The target is argininosuccinate lyase from an Ignavibacteria bacterium.

Target sequence: MKKAFYLAVFAVLFFAASQEVSAQAAQDFTLVNQTGVSIYQLHVSPSDTKMWGDDVLASGVLNSGTQTGIVFSPANEVCLYDIKVTDKDGSSLYWTGVDLCKYAEITLYYDFDKAEGTATFK

Starting nanobody, numbered sequentially: QVQLQESGGGLVQAGGSLRLSCAASERLDDTYDVGWFRQGPGKEREFAAAIDGYDGTTYYADSVKGRFTISRDNDKNTVYLQMNSLKPDDTAVYYCAAFRGTTWNNPRKPEDFKYWGQGTQVTVSS

Co-folded model of the target and the binder:
Amino acid sequence: MKKAFYLAVFAVLFFAASQEVSAQAAQDFTLVNQTGVSIYQLHVSPSDTKMWGDDVLASGVLNSGTQTGIVFSPANEVCLYDIKVTDKDGSSLYWTGVDLCKYAEITLYYDFDKAEGTATFK
Amino acid sequence: QVQLQESGGGLVQAGGSLRLSCAASERLDDTYDVGWFRQGPGKEREFAAAIDGYDGTTYYADSVKGRFTISRDNDKNTVYLQMNSLKPDDTAVYYCAAFRGTTWNNPRKPEDFKYWGQGTQVTVSS
């Protein structure tokens, strides 16, 4: 009885430590590509820096009609981000001022008739 | 509606230098990219240089790399093209152009630019 109680204490401590390592950033979100074109590069950068940082797809491609999870590591307190997508020909489009602390699913659209990008947020 | 006006063109001897200016009618925020394109006699309009408004990245055609430098002065709302070591093949009408990053665009493709200046003639004599 008492030996089983001590084993449960060690398991709880290990479990709590692993949860701290796996903590998710408030800015984590799902990006849904509904633009009609495949995305070859994706940049997600803080709005106030005015600098496109890392391409978060690396060698991956986000086809139209598909989605991907975007994970922030380490977590930070910045909420407003700009999002740029680039196709295989080097053409690009971006959205500014996206509140990733409020929204967890961003869907990107492009209206080729109006030459206008739009987005929805959930 | 953005209006663009080029200046600084003229006649120069080979090996010489010119600086072109592109002034915008209103302040261009950081969502605008600005480029220089040129059209030589009997040729299609071609990319020369561009500067990204967002992070200041510069782009050059291979034919002008090392000789031309694009720069931006946000206080004066003006983009410059410094052209050094000019060659007769650089003779062209030079156009300033701009686009917003909220439409699909490629800074090297003239068809992607929405706003254009009237052009300034550069003539390089041998």

All structures and binding changes here are computed predictions, not measurements.

The first design makes three edits in the binder's CDR3: Phe99→Pro, Thr103→Gly and Asn105→Gln. Phe99 has no stable target contact, Thr103 grazes the surface around target Leu93, and Asn105 hydrogen-bonds to the backbone of target Ser92. Predicted binding strength is higher than for the starting nanobody, so this design becomes the incumbent. Gln105 keeps the backbone-to-backbone bond with Ser92 and rests against target Tyr94, while binder Lys109 gains a salt bridge to target Asp89. These gains may outweigh the loss of two hydrogen bonds to Tyr94, though no single edit can be credited.

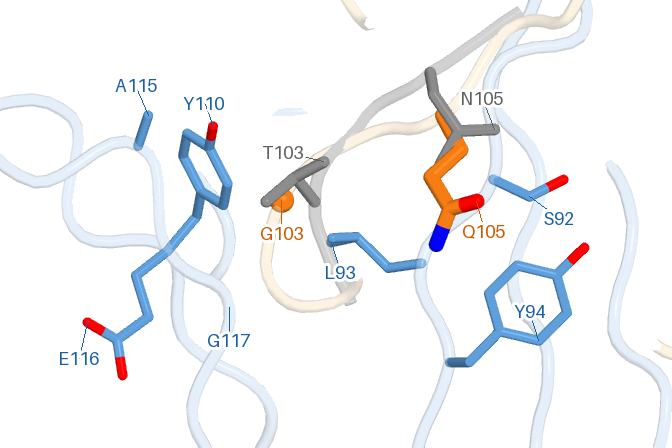
Asn105→Gln and Thr103→Gly near target Ser92, Leu93 and Tyr94, with old side chains gray, new ones orange and target residues blue. Here and below, any dashes link polar atoms that lie close in one sampled model; the text counts only contacts that most of the models share.

Next come Trp104→Ser and Asn106→Ile. Trp104 lies against a broad target patch including Val37, Leu93 and Tyr110, and Asn106 hydrogen-bonds to target Ser91 and the Asp89 backbone. According to the prediction, this variant binds far worse than the incumbent. It cannot be placed reliably on the target, plausibly because serine gives up a large nonpolar surface and isoleucine's side chain cannot hydrogen-bond.

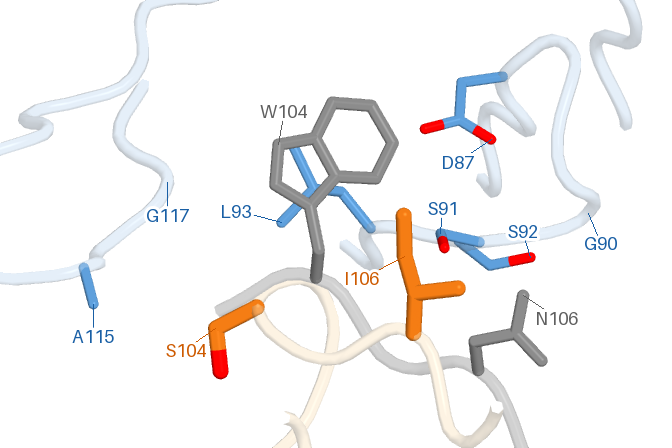
Trp104→Ser and Asn106→Ile, overlaid on the incumbent's pose near target Asp87, Ser91 and Leu93.

Asp52→Thr and Tyr54→His in CDR2 are joined by Thr102→Lys. Asp52 hydrogen-bonds to target Tyr94, and Thr102 pairs backbones with target Gly117. Tyr54 sits against target Lys50, Met51 and Trp52 and hydrogen-bonds to Asp82. Modelled with the target, this variant is seemingly a much weaker binder. No dependable arrangement emerges, and with three contacting residues changed, the cause is unclear.

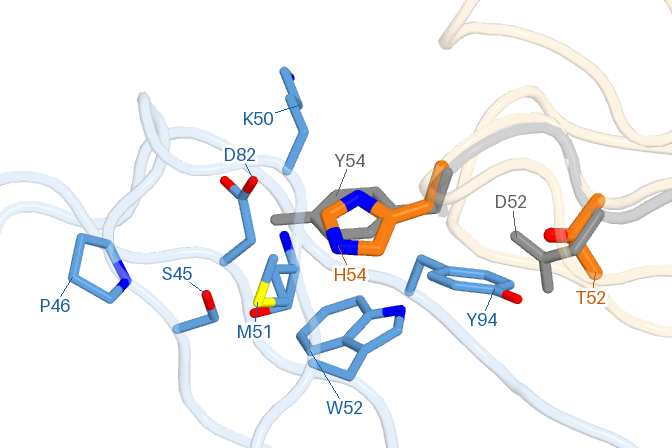
Tyr54→His and Asp52→Thr, overlaid on the incumbent's pose near target Trp52, Asp82 and Tyr94.

Tyr54→Gly alone changes the residue that meets target Trp52 and Asp82. This variant's predicted binding falls far short of the incumbent's, and its position on the target is uncertain. The single edit points to the tyrosine side chain, whose ring probably supplies packing while its hydroxyl suits the carboxylate of Asp82.

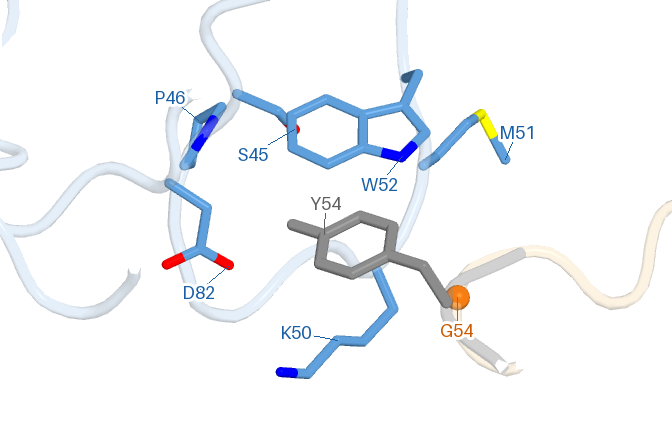
Tyr54→Gly, overlaid on the incumbent's pose near target Lys50, Trp52 and Asp82.

Asp112→Glu alters a CDR3 residue that only brushes target Ser91. In the model, this looks like a better binder than the incumbent, and the edit is carried forward. Glu112 now hydrogen-bonds to Ser91. One extra methylene apparently brings the same acidic group within reach.

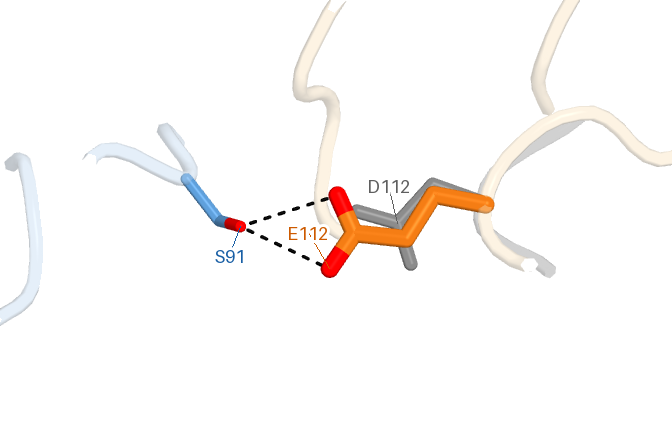
Asp112→Glu beside target Ser91.

The next design pairs Thr31→His in CDR1 with Arg100→Ser in CDR3. Thr31 touches target Tyr94, and Arg100 hydrogen-bonds to the backbone of target Lys114. The modelled complex is likely tighter than the incumbent's, so both edits are kept. Neither new residue holds a steady contact with the target, so the contacts do not explain the gain.

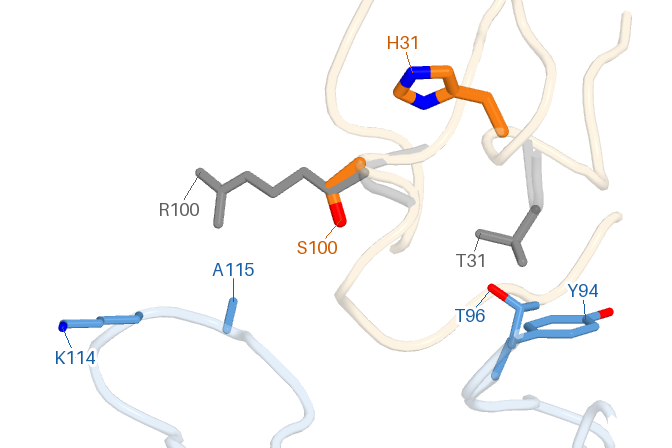
Arg100→Ser and Thr31→His near target Tyr94 and Lys114.

Asp52→Asn and Arg108→Leu each remove a charge. Asp52 by now only skims target Tyr94, and Arg108 in CDR3 has no lasting target contact. Computed binding strength seems lower than for the incumbent. The new residues engage the target no more than the old ones, and binder Tyr54 even regains contact with target Met51, leaving the decline unexplained.

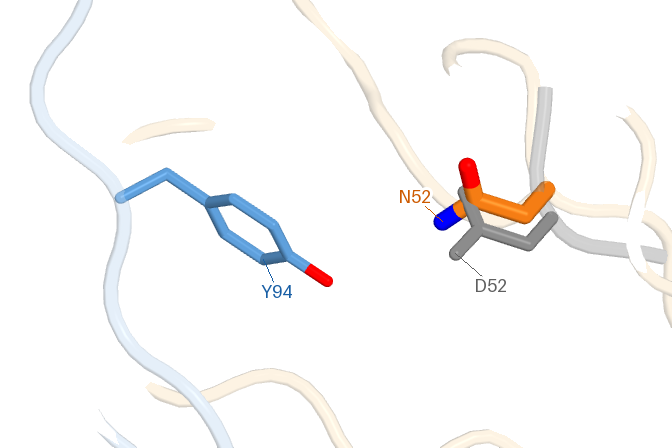
Asp52→Asn beside target Tyr94.

Tyr32→Val, Tyr54→Val and Asn106→Ser span all three CDRs. Tyr32 leans on target Tyr94, Tyr54 on target Lys50, Trp52 and Asp82, and Asn106 bonds to target Asp89 and Ser91. The prediction has this variant binding worse than the incumbent. Val32 loses its contact, Val54 keeps only Trp52, and Ser106 touches Ser91 without either hydrogen bond. The shorter side chains probably lack the reach, and a new bond from binder Lys109 to target Ser91 does not compensate.

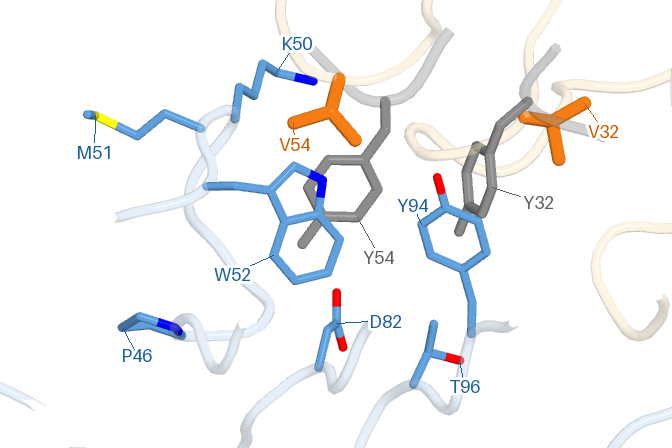
Tyr54→Val and Tyr32→Val near target Trp52, Asp82 and Tyr94.

Another design combines Gly103→Glu, Gln105→Asp and Glu112→Asp. Gly103 lightly touches a target patch including Ala115 and Glu116, Gln105 engages target Ser92 and Tyr94, and Glu112 bonds to target Ser91. When modelled in complex, the variant appears a far weaker binder than the incumbent. It finds no reliable placement, perhaps because two added negative charges are unwelcome on a surface that already carries several acids.

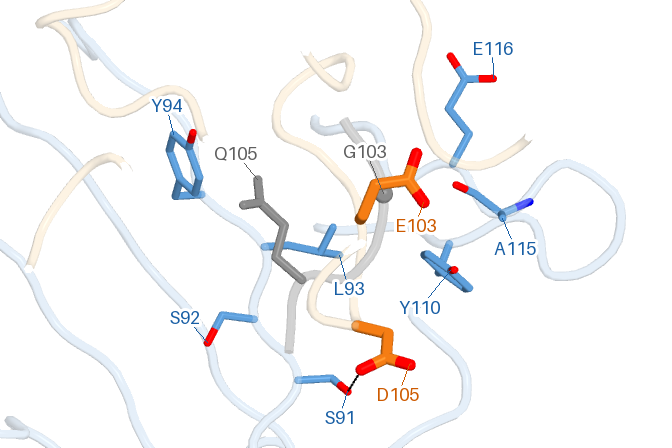
Gln105→Asp and Gly103→Glu near target Ser92, Tyr94 and Glu116.

Gln105→Asp is then made by itself, at the residue that pairs with target Ser92 and lies against Tyr94. Its computed binding greatly underperforms the incumbent's, again without a trustworthy pose. This edit is therefore enough to cause a large loss. Aspartate may be too short to cover Tyr94, and its charge costly to shield from water.

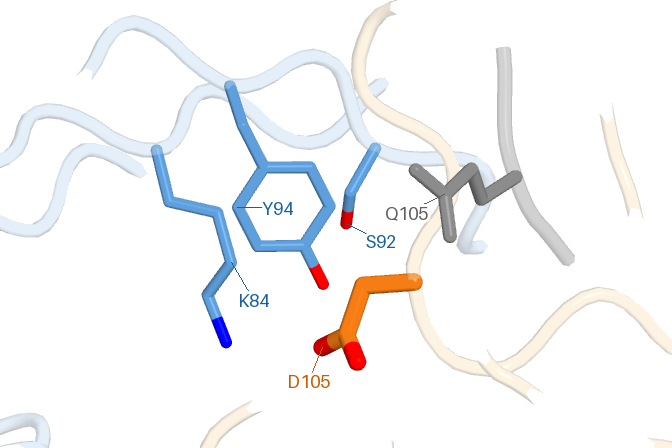
Gln105→Asp, overlaid on the incumbent's pose near target Lys84, Ser92 and Tyr94.

Gly103→Glu and Glu112→Asp return, now with Gln105→Val, replacing the residues that meet target Ala115, Ser91 and Tyr94, respectively. As predicted, this looks like a much worse binder than the incumbent. Glu103 presses on Ala115, Val105 keeps the backbone bond to target Ser92 but leaves Tyr94, and Asp112 scarcely reaches Ser91. Binder Asn106 also loses its bond to Ser91, and binder Lys109 its salt bridge, suggesting that the edits together disturb the loop's polar network.

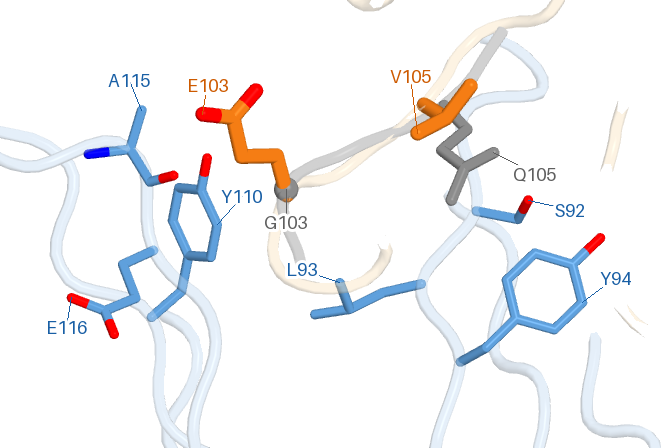
Gln105→Val and Gly103→Glu near target Ser92, Tyr94 and Ala115.

Tyr54→Asp, Gln105→Asn and Asn106→Asp follow. The original residues hydrogen-bond to target Asp82, to Ser92, and to Asp89 and Ser91, respectively. The complex is predicted to be far looser than the incumbent's, and its geometry is unresolved. Both new aspartates would lie near target aspartates, so repulsion may add to the loss of the tyrosine ring.

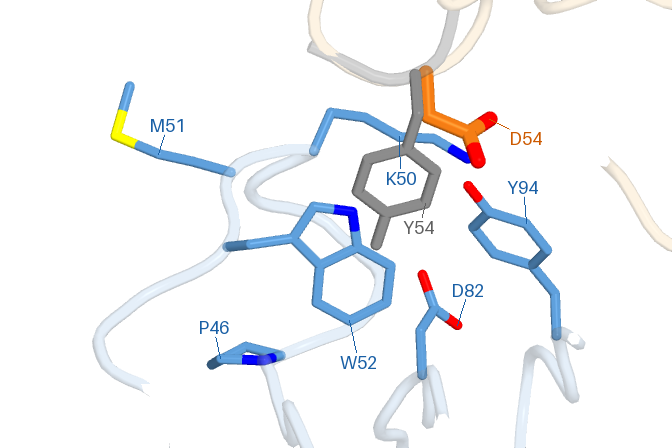
Tyr54→Asp, overlaid on the incumbent's pose near target Lys50, Trp52 and Asp82.

The next edits are Tyr32→Met, Thr102→Trp and Glu112→Ser. Tyr32 contacts target Tyr94, Thr102 pairs with target Gly117, and Glu112 bonds to target Ser91. Predicted binding strength seems much lower than for the incumbent. Trp102 keeps the backbone bond and adds packing against target Tyr94 and Thr96, and binder Asp30 forms a salt bridge with target Lys50. However, Met32 and Ser112 both disengage, which may cost more than the new contacts return.

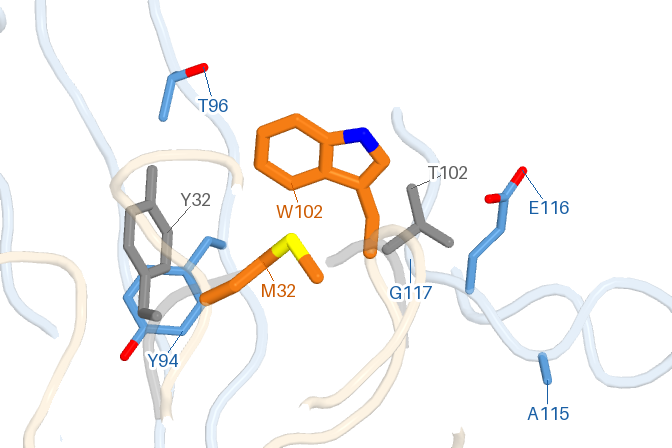
Thr102→Trp and Tyr32→Met near target Tyr94, Thr96 and Gly117.

Asn106→His changes only the residue bonded to target Ser91 and the Asp89 backbone. According to the model, the variant binds far worse than the incumbent, and it has no well-defined position on the target. Histidine can hydrogen-bond too, but its bulkier ring probably cannot reproduce the small amide's fit against this turn.

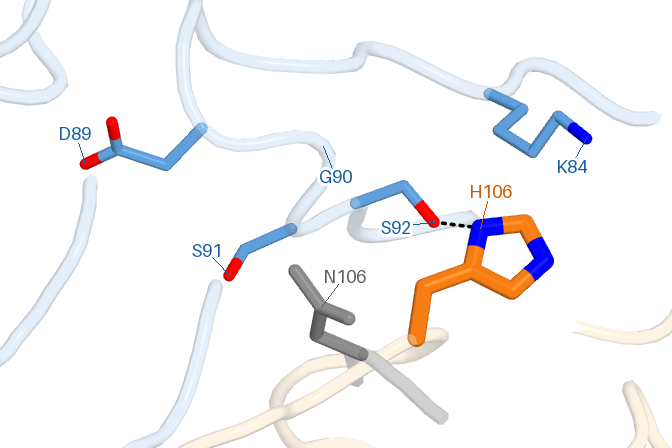
Asn106→His near target Asp89, Gly90 and Ser91.

Tyr32→Phe, Trp104→Arg and Asn106→Gln are made together. Tyr32 meets target Tyr94, Trp104 covers the patch around target Val37 and Leu93, and Asn106 bonds to target Asp89 and Ser91. Modelled on the target, this variant is seemingly a far weaker binder. Phe32 retains Tyr94 and adds target Thr96. Arg104 gains a salt bridge to target Asp87 and a bond to Ser91 but loses Val37 and Ser92. Gln106 and binder Glu112 no longer bond to Ser91, and binder Lys109 loses its salt bridge. The new charge pair seems a poor trade for tryptophan's packing and the surrounding bonds.

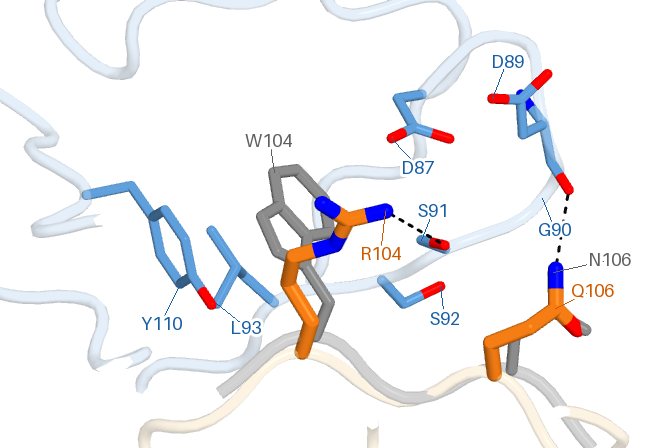
Trp104→Arg and Asn106→Gln near target Asp87, Asp89, Ser91 and Leu93.

The best design overall carries Thr31→His, Phe99→Pro, Arg100→Ser, Thr103→Gly, Asn105→Gln and Asp112→Glu. It is predicted to bind far better than the starting nanobody, with a confidently modelled interface.

Final sequence: QVQLQESGGGLVQAGGSLRLSCAASERLDDHYDVGWFRQGPGKEREFAAAIDGYDGTTYYADSVKGRFTISRDNDKNTVYLQMNSLKPDDTAVYYCAAPSGTGWQNPRKPEEFKYWGQGTQVTVSS

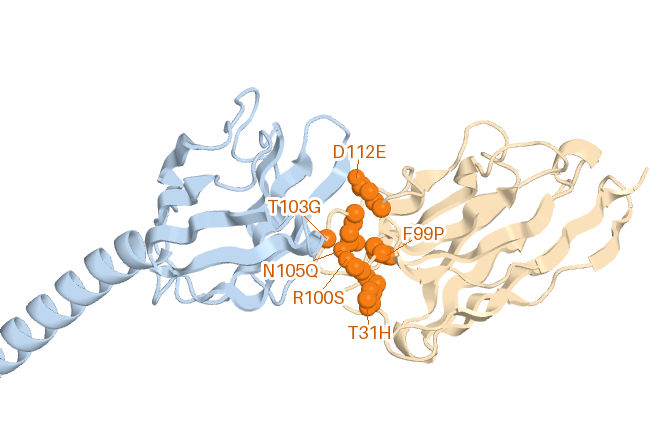
The whole final complex, with the target pale blue, the binder pale orange and side chains that differ from the start as orange spheres.

The predictions favor a binder whose CDR3 pairs backbones with target Ser92 and Gly117, supported by two aromatic anchors: Tyr54 against target Trp52 and Asp82, and Trp104 across target Val37, Leu93 and Tyr110. They also favor polar side chains of particular lengths: Gln105 reaching target Tyr94, Asn106 fitting target Asp89 and Ser91, and Glu112 reaching Ser91, alongside the salt bridge from Lys109 to target Asp89.

Single edits support the choices at binder positions 54, 105, 106 and 112. The case for Trp104, a small residue at 103 and an aromatic at 32 rests on combined edits and is less certain. The predictions argue against shrinking the anchors, placing an acid at 105, enlarging 106, or adding contacts at the expense of the bonds around target Asp89 and Ser91.